# Mutating a minibinder against a bacterial OB-fold protein

Our target is a bacterial OB-fold domain-containing protein, possibly just one domain of it. The site we are looking at spans several strands and their neighbouring loops.

Here is the target: MPAEDSAEKPLIQLREILSQTAEKGDATISGVVIKRISPGNYLIHDGTGTLEVDIPHHKLPPGGLLPHTPIRLQGVIQHDGNESLEIDVDTIHWSF

And here is our starting minibinder, 63 residues long: SNLEEMSFEELLRELIELLKEEGVSDEEIENQVRQFKQMPEERAKEFLRVLIKYIREEIAARQ

Computed backbone of the complex, before any changes:
């Protein structure tokens, strides 16, 4: 019985996204919530960089993400409309 | 202060003091501390250094 929640998606550092070197596709980001910038928009830091991440309301837990807490984001690395890389978040875990 | 030289306990203590000064409840602080204690210590230290830096910068920006 698998208990692992991220075993199938590779761990990606935010530095790779920010420098445009990350491969597109499935990804896991392990980091900490710095703050909520606006509804559904959060600043995340993983030790290698910071990234503003938009998360659709239906994918957020009730009350949203708590600042100052460790989290894991799983989703897909893709280009946004400006050719910058972003993560399209599918799942959020508090697996610590 | 040199966050890279601080031990895990010292980093936790610093975060707790900052959160108290910011008016965070004791219950919420205990929950956050518990989460950091449940992860590998070196990763927790990395996250704590980031958080402390951001909170200090936010406080400084208000002054």
């Amino acid at each position: 019985m698998p208990a692992e929640d991220s075993a199938e998606k590779p761990l990606i550092q935010l530095r790779e996204i920010l420098s445009q070197t990350a491969e597109k596709g499935d990804a896991t980001i392990s980091g900490v919530v710095i703050k909520r910038i606006s509804p559904g928009n959060y600043l995340i830091h993983d030790g290698t960089g910071t990234l503003e991440v938009d998360i659709p309301h239906h994918k957020l837990p009730p009350g949203g993400l708590l600042p100052h807490t460790p989290i894991r984001l799983q989703g897909v690395i893709q280009h946004d409309g400006n050719e910058s890389l972003e993560i399209d978040v599918d799942t959020i875990h508090w697996s610590f | 202060s040199n966050l890279e030289e601080m031990s895990f306990e010292e980093l936790l203590r610093e975060l707790i003091e900052l959160l108290k000064e910011e008016g965070v409840s004791d219950e919420e602080i205990e929950n956050q501390v518990r989460q950091f204690k449940q992860m590998p210590e070196e990763r927790a230290k990395e996250f704590l250094r980031v958080l402390i830096k951001y909170i200090r910068e936010e406080i400084a920006a208000r002054q």

Every structure and binding effect here comes from computation, so please take none as an experimental result.

The target's strands present Ser30 through Ile34, His45, and His68 through Pro70; its loops add Asp46, Gly47, Leu66, Pro67, Ser95 and Phe96. Each candidate mutates the working design, the best binder so far, and is compared with it. Residues belong to the binder unless I assign them to the target.

## p.Gln35Glu

With p.Gln35Glu, affinity for the target will probably decrease. Gln35, in helix 2, rests against target Pro70, whereas the glutamate variant cannot be placed reliably. Perhaps a charge is costly beside that nonpolar ring. We keep glutamine.

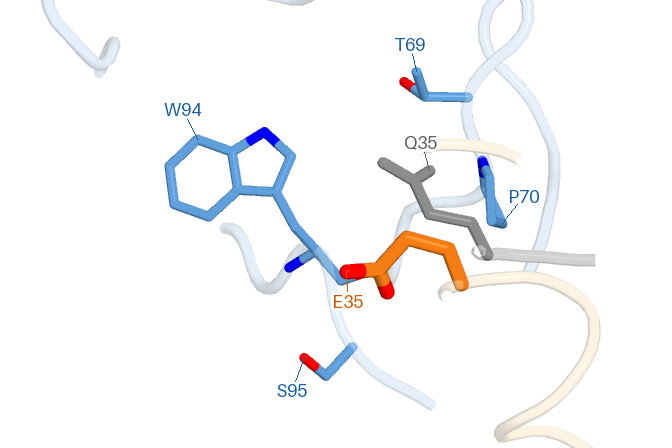
Here is p.Gln35Glu near target Thr69, Pro70, Trp94 and Ser95, with the old side chain gray, the new orange and target residues blue. Each close-up shows one of several predicted models, with close polar atoms joined by dashes; the text goes by what most predictions agree on, which may be fewer bonds.

## p.Val50Ile and p.Ile55Leu

From what the model says, p.Val50Ile with p.Ile55Leu likely enhances binding. Both helix 3 positions keep their partners: 50 meets target His45, and 55 meets target His68. A larger or differently branched side chain may fit those rings better, though we cannot credit either mutation alone. Both go forward.

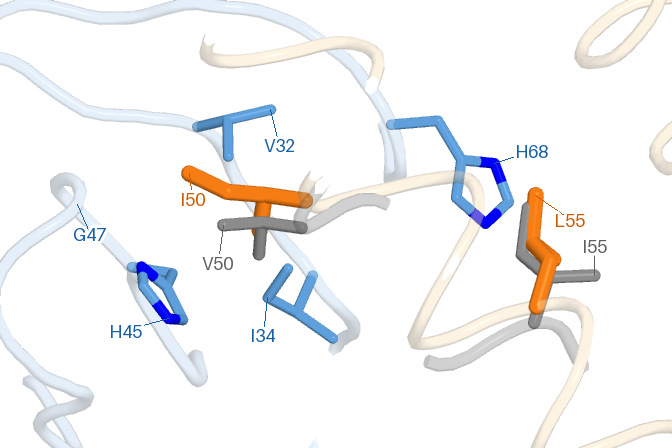
We see p.Val50Ile and p.Ile55Leu with target Val32, Ile34, His45, Gly47 and His68.

## p.Gln35Ser and p.Phe47Asn

Predicted affinity after p.Gln35Ser and p.Phe47Asn: sharply reduced. Beforehand, Gln35 touches target Pro70, and Phe47, in helix 3, covers target Gly31 and Val32. Afterwards, no convincing bound arrangement emerges. Two smaller, polar residues presumably give up too much packing. We take neither.

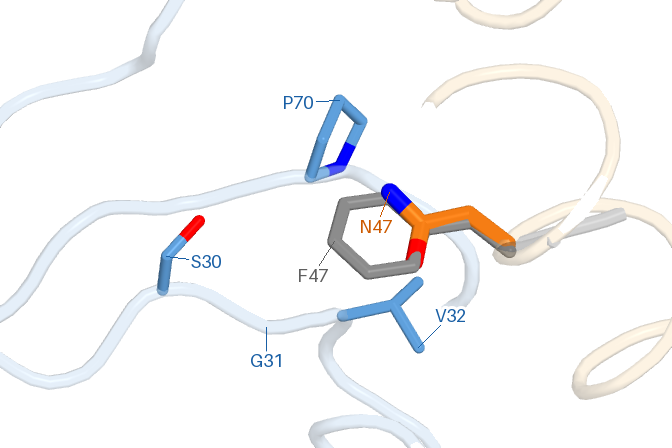
This is p.Phe47Asn, overlaid on the earlier design's pose, with target Ser30, Gly31, Val32 and Pro70.

## p.Phe47His

Modelling p.Phe47His suggests much poorer binding. Phenylalanine lies across target Gly31 and Val32; with histidine, the binder's placement becomes uncertain. Histidine is aromatic too, but smaller and more polar, so a ring alone seems insufficient. Phe47 stays.

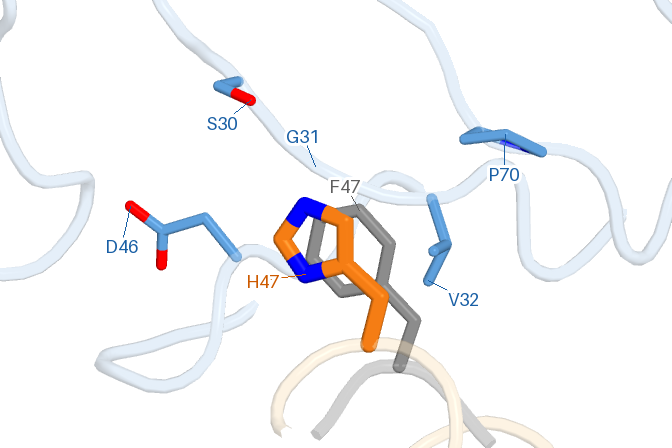
Target Ser30, Gly31, Val32, Asp46 and Pro70 accompany p.Phe47His.

## p.Glu28Asp

The p.Glu28Asp variant is expected to bind more strongly than the working design. In helix 2, Glu28 leans on target Leu66, which the shorter aspartate only grazes. Meanwhile, Leu51 picks up target Ile34. The gain might reflect a small resettling of the interface. We adopt Asp28.

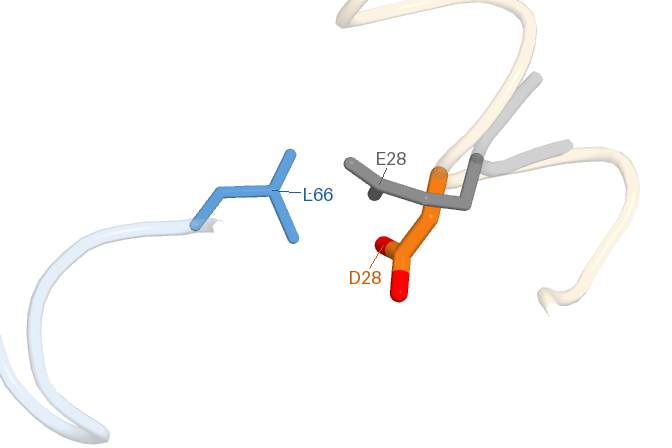
Here p.Glu28Asp appears beside target Leu66.

## p.Gln35Ala

With p.Gln35Ala, affinity is predicted to increase. Glutamine contacts target Thr69 and Pro70; alanine contacts target Pro70 and Phe96. Both Gln32 and Phe36 also reach target His68. My reading is that a small, nonpolar side chain lets helix 2 settle closer. Ala35 goes forward.

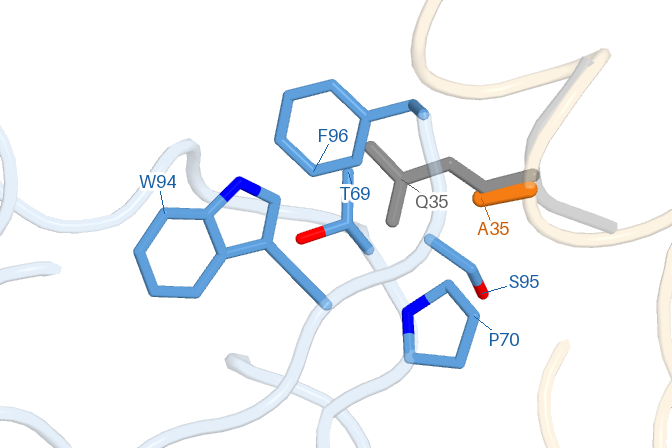
We see p.Gln35Ala among target Thr69, Pro70, Trp94, Ser95 and Phe96.

## p.Phe47Asn

According to the model, p.Phe47Asn likely diminishes binding severely. Phenylalanine now spans target Gly31, Val32, Asp46 and Pro70, of which asparagine retains only Val32 and Pro70. Met39 gains target Phe96, but Asp28 loses target Leu66, Phe36 loses target His68, and Arg43 loses its hydrogen bond to the backbone of target Ser30. As with histidine, a broad hydrophobic face appears hard to replace. We keep phenylalanine.

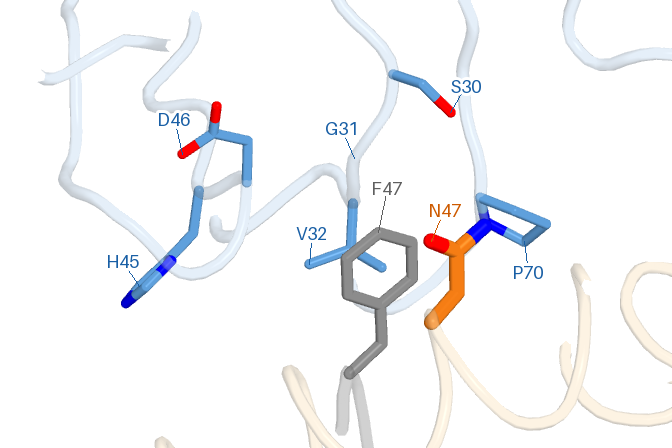
This view shows p.Phe47Asn with target Ser30, Gly31, Val32, His45, Asp46 and Pro70.

## p.Ile50Asn and p.Leu55Asn

Computed affinity after p.Ile50Asn and p.Leu55Asn: greatly reduced. Ile50 and Leu55 sit against target His45 and His68, respectively, and the double asparagine yields no trustworthy complex. Burying amides means stripping away water, a cost that may go unpaid here. We cannot divide the blame, and neither is kept.

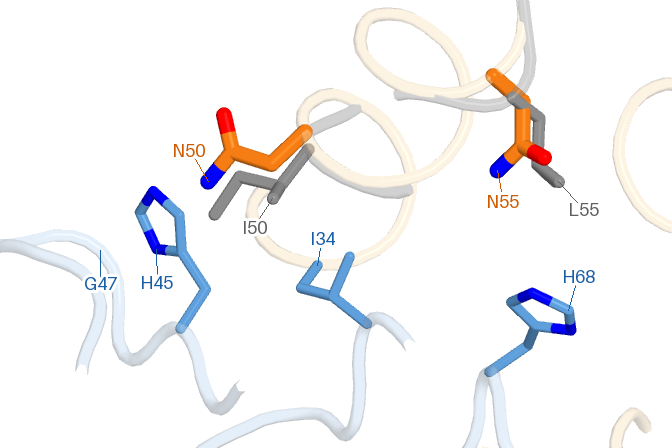
Here p.Ile50Asn and p.Leu55Asn are superimposed on the earlier pose, with target Ile34, His45, Gly47 and His68.

## p.Arg43Glu

Evaluating p.Arg43Glu points to poorer predicted binding. From helix 3, arginine hydrogen-bonds to the target backbone at Ser30 and Asp46. Glutamate bonds only to target Ser30, and Tyr54 loses target His45. A negative charge near target Asp46 may also be unwelcome. Arg43 remains.

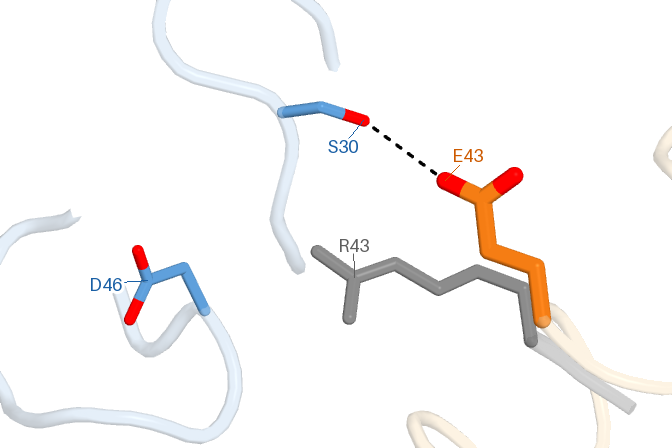
Target Ser30 and Asp46 are drawn with p.Arg43Glu.

## p.Glu46Ser

The p.Glu46Ser variant is expected to bind more weakly than the working design. Glu46, in helix 3, merely brushes target Asp46 and Gly47, and serine finds no lasting partner. Phe36 also loses target His68, and Arg43 its bond to target Ser30. The direct contacts explain little, so the effect may be indirect. We retain glutamate.

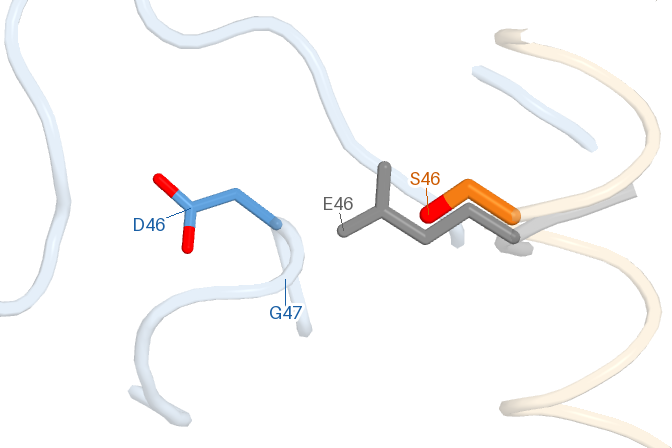
We see p.Glu46Ser near target Asp46 and Gly47.

## p.Ile50Glu

With p.Ile50Glu, modelled affinity falls steeply. Isoleucine presses against target His45, while glutamate leaves the binding arrangement unresolved. You might imagine an acid pairing with histidine, but this spot seems to prefer hydrocarbon. Ile50 stays.

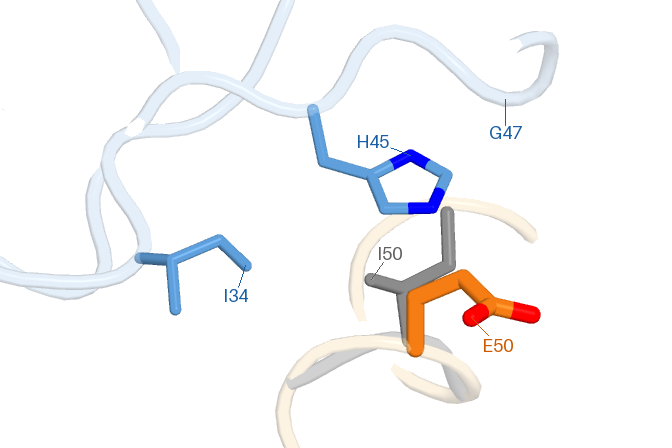
This is p.Ile50Glu, placed on the earlier pose, with target Ile34, His45 and Gly47.

## p.Asp28Asn and p.Glu46Arg

From what the model says, p.Asp28Asn with p.Glu46Arg likely weakens binding greatly. Position 28 goes from resting on target Leu66 to skimming it, and position 46 gives up its faint touch on target Asp46 and Gly47. Gln32 loses target Leu66, Phe36 loses target His68, and Arg43 again loses its bond to target Ser30. Possibly Glu46 helps orient Arg43, one turn away, although this pair cannot isolate that. Both mutations are dropped.

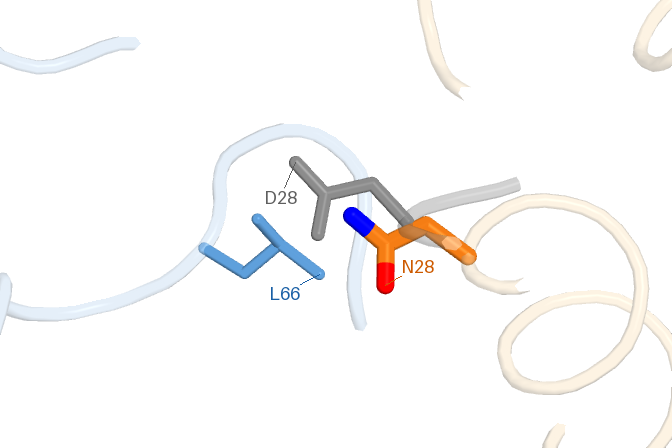
Here p.Asp28Asn is shown with target Leu66.

## p.Gln38Met

Predicted affinity after p.Gln38Met: essentially unchanged. Gln38, in helix 2, hardly reaches target Ser95 and Phe96, whereas methionine settles against that phenylalanine. Packing at the very end of the target chain may be worth little. We stay with glutamine.

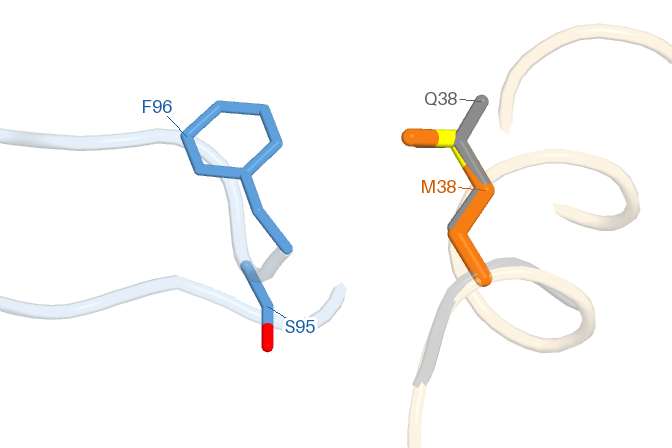
Target Ser95 and Phe96 appear alongside p.Gln38Met.

## p.Gln32Leu

Modelling p.Gln32Leu suggests better binding to the target. This helix 2 position keeps its contacts with target Leu66, His68 and Thr69, but surrenders a hydrogen bond to the backbone of target Pro67. Phe36 also loses target His68. Hydrophobic burial beside target Leu66 plausibly outweighs those losses. Leu32 joins the working design.

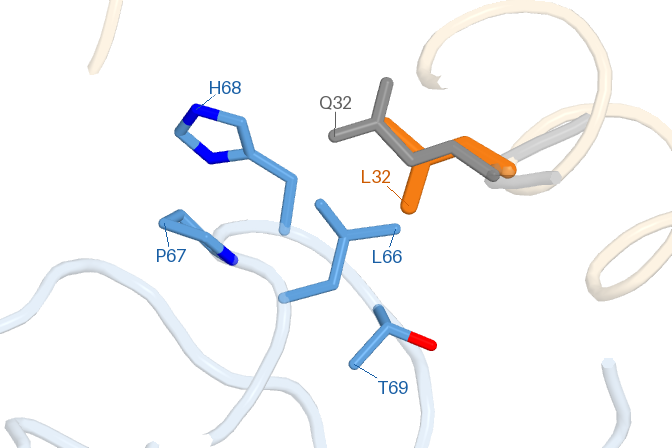
We see p.Gln32Leu with target Leu66, Pro67, His68 and Thr69.

## p.Leu19Ser and p.Phe36Tyr

The variant with p.Leu19Ser and p.Phe36Tyr is expected to bind on par with the working design. In helix 1, position 19 trades packing against target His68 for a hydrogen bond to it. In helix 2, tyrosine keeps phenylalanine's contact with target Pro70 and bonds to the backbone of target His68.

Elsewhere, Glu22, Phe47 and Ile50 gain target His68, Ser30 and Gly47, respectively, but Arg43 loses both backbone bonds and Leu51 loses target Val32. Gains and losses seem to cancel, and neither mutation is kept.

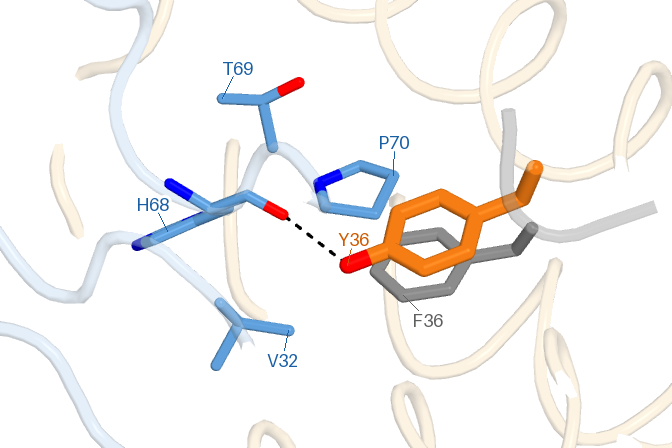
This view shows p.Phe36Tyr with target Val32, His68, Thr69 and Pro70.

## p.Phe36Tyr and p.Leu51Ala

With p.Phe36Tyr and p.Leu51Ala, predicted affinity stays about where it is. Tyrosine again holds target Pro70 and adds the backbone bond to target His68. Leu51, in helix 3, touches target Val32, Ile34 and His68; alanine reaches only the histidine. Arg34 gains target Phe96, Arg43 and Phe47 gain contacts with target Ser30, and Arg43 loses its bond to target Asp46. Tyrosine may offset the lost packing, but we never see it alone. The working design stands.

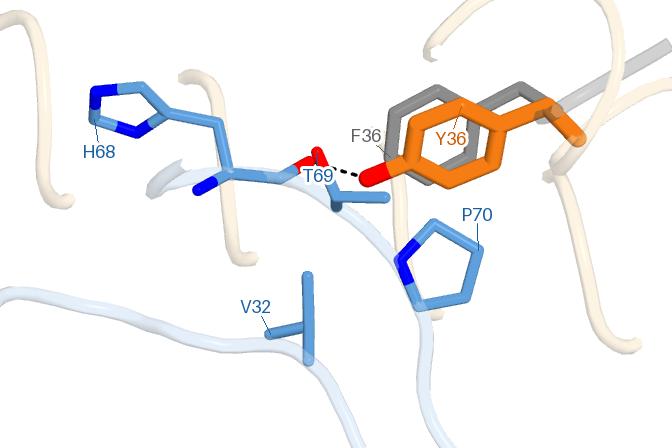
Target Val32, His68, Thr69 and Pro70 surround p.Phe36Tyr.

## What this target wants

Our best design carries p.Glu28Asp, p.Gln32Leu, p.Gln35Ala, p.Val50Ile and p.Ile55Leu. It is predicted to bind far better than the start, with a confidently modelled interface.

Here is its sequence: SNLEEMSFEELLRELIELLKEEGVSDEDIENLVRAFKQMPEERAKEFLRILIKYLREEIAARQ

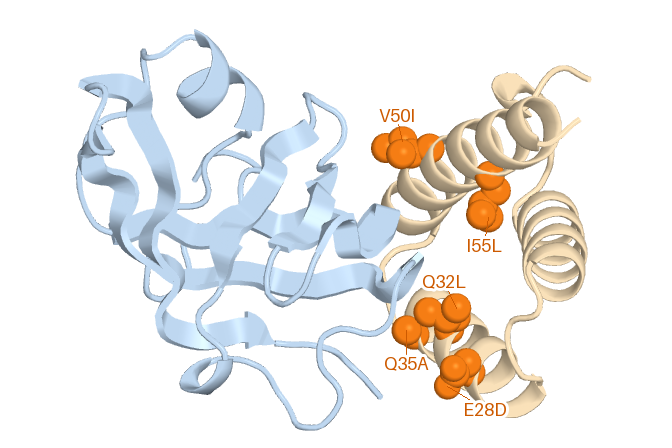
The whole complex shows the target in pale blue, the binder in pale orange and the mutated side chains as orange spheres.

The predictions favor a hydrophobic face built mainly from helices 2 and 3. Put phenylalanine at 47, over target Gly31, Val32 and Pro70. Support it with isoleucine at 50 against target His45, favored together with leucine at 55. Leu51 and Tyr54 cover target Ile34, while Phe36 and Met39 meet target Pro70, though none of these four is tested alone.

Along helix 2, the predictions prefer aspartate at 28 and leucine at 32 beside target Leu66, and a small alanine at 35 against target Pro70 and Phe96. They also favor keeping Arg43, which bonds to the target backbone, and Glu46, despite its faint contact.

They argue against polar replacements at 47 and glutamate at 35, 43 or 50. And they give us reason to be wary of extra contacts: neither methionine's packing at 38 nor the variants with new hydrogen bonds to target His68 bring a predicted gain.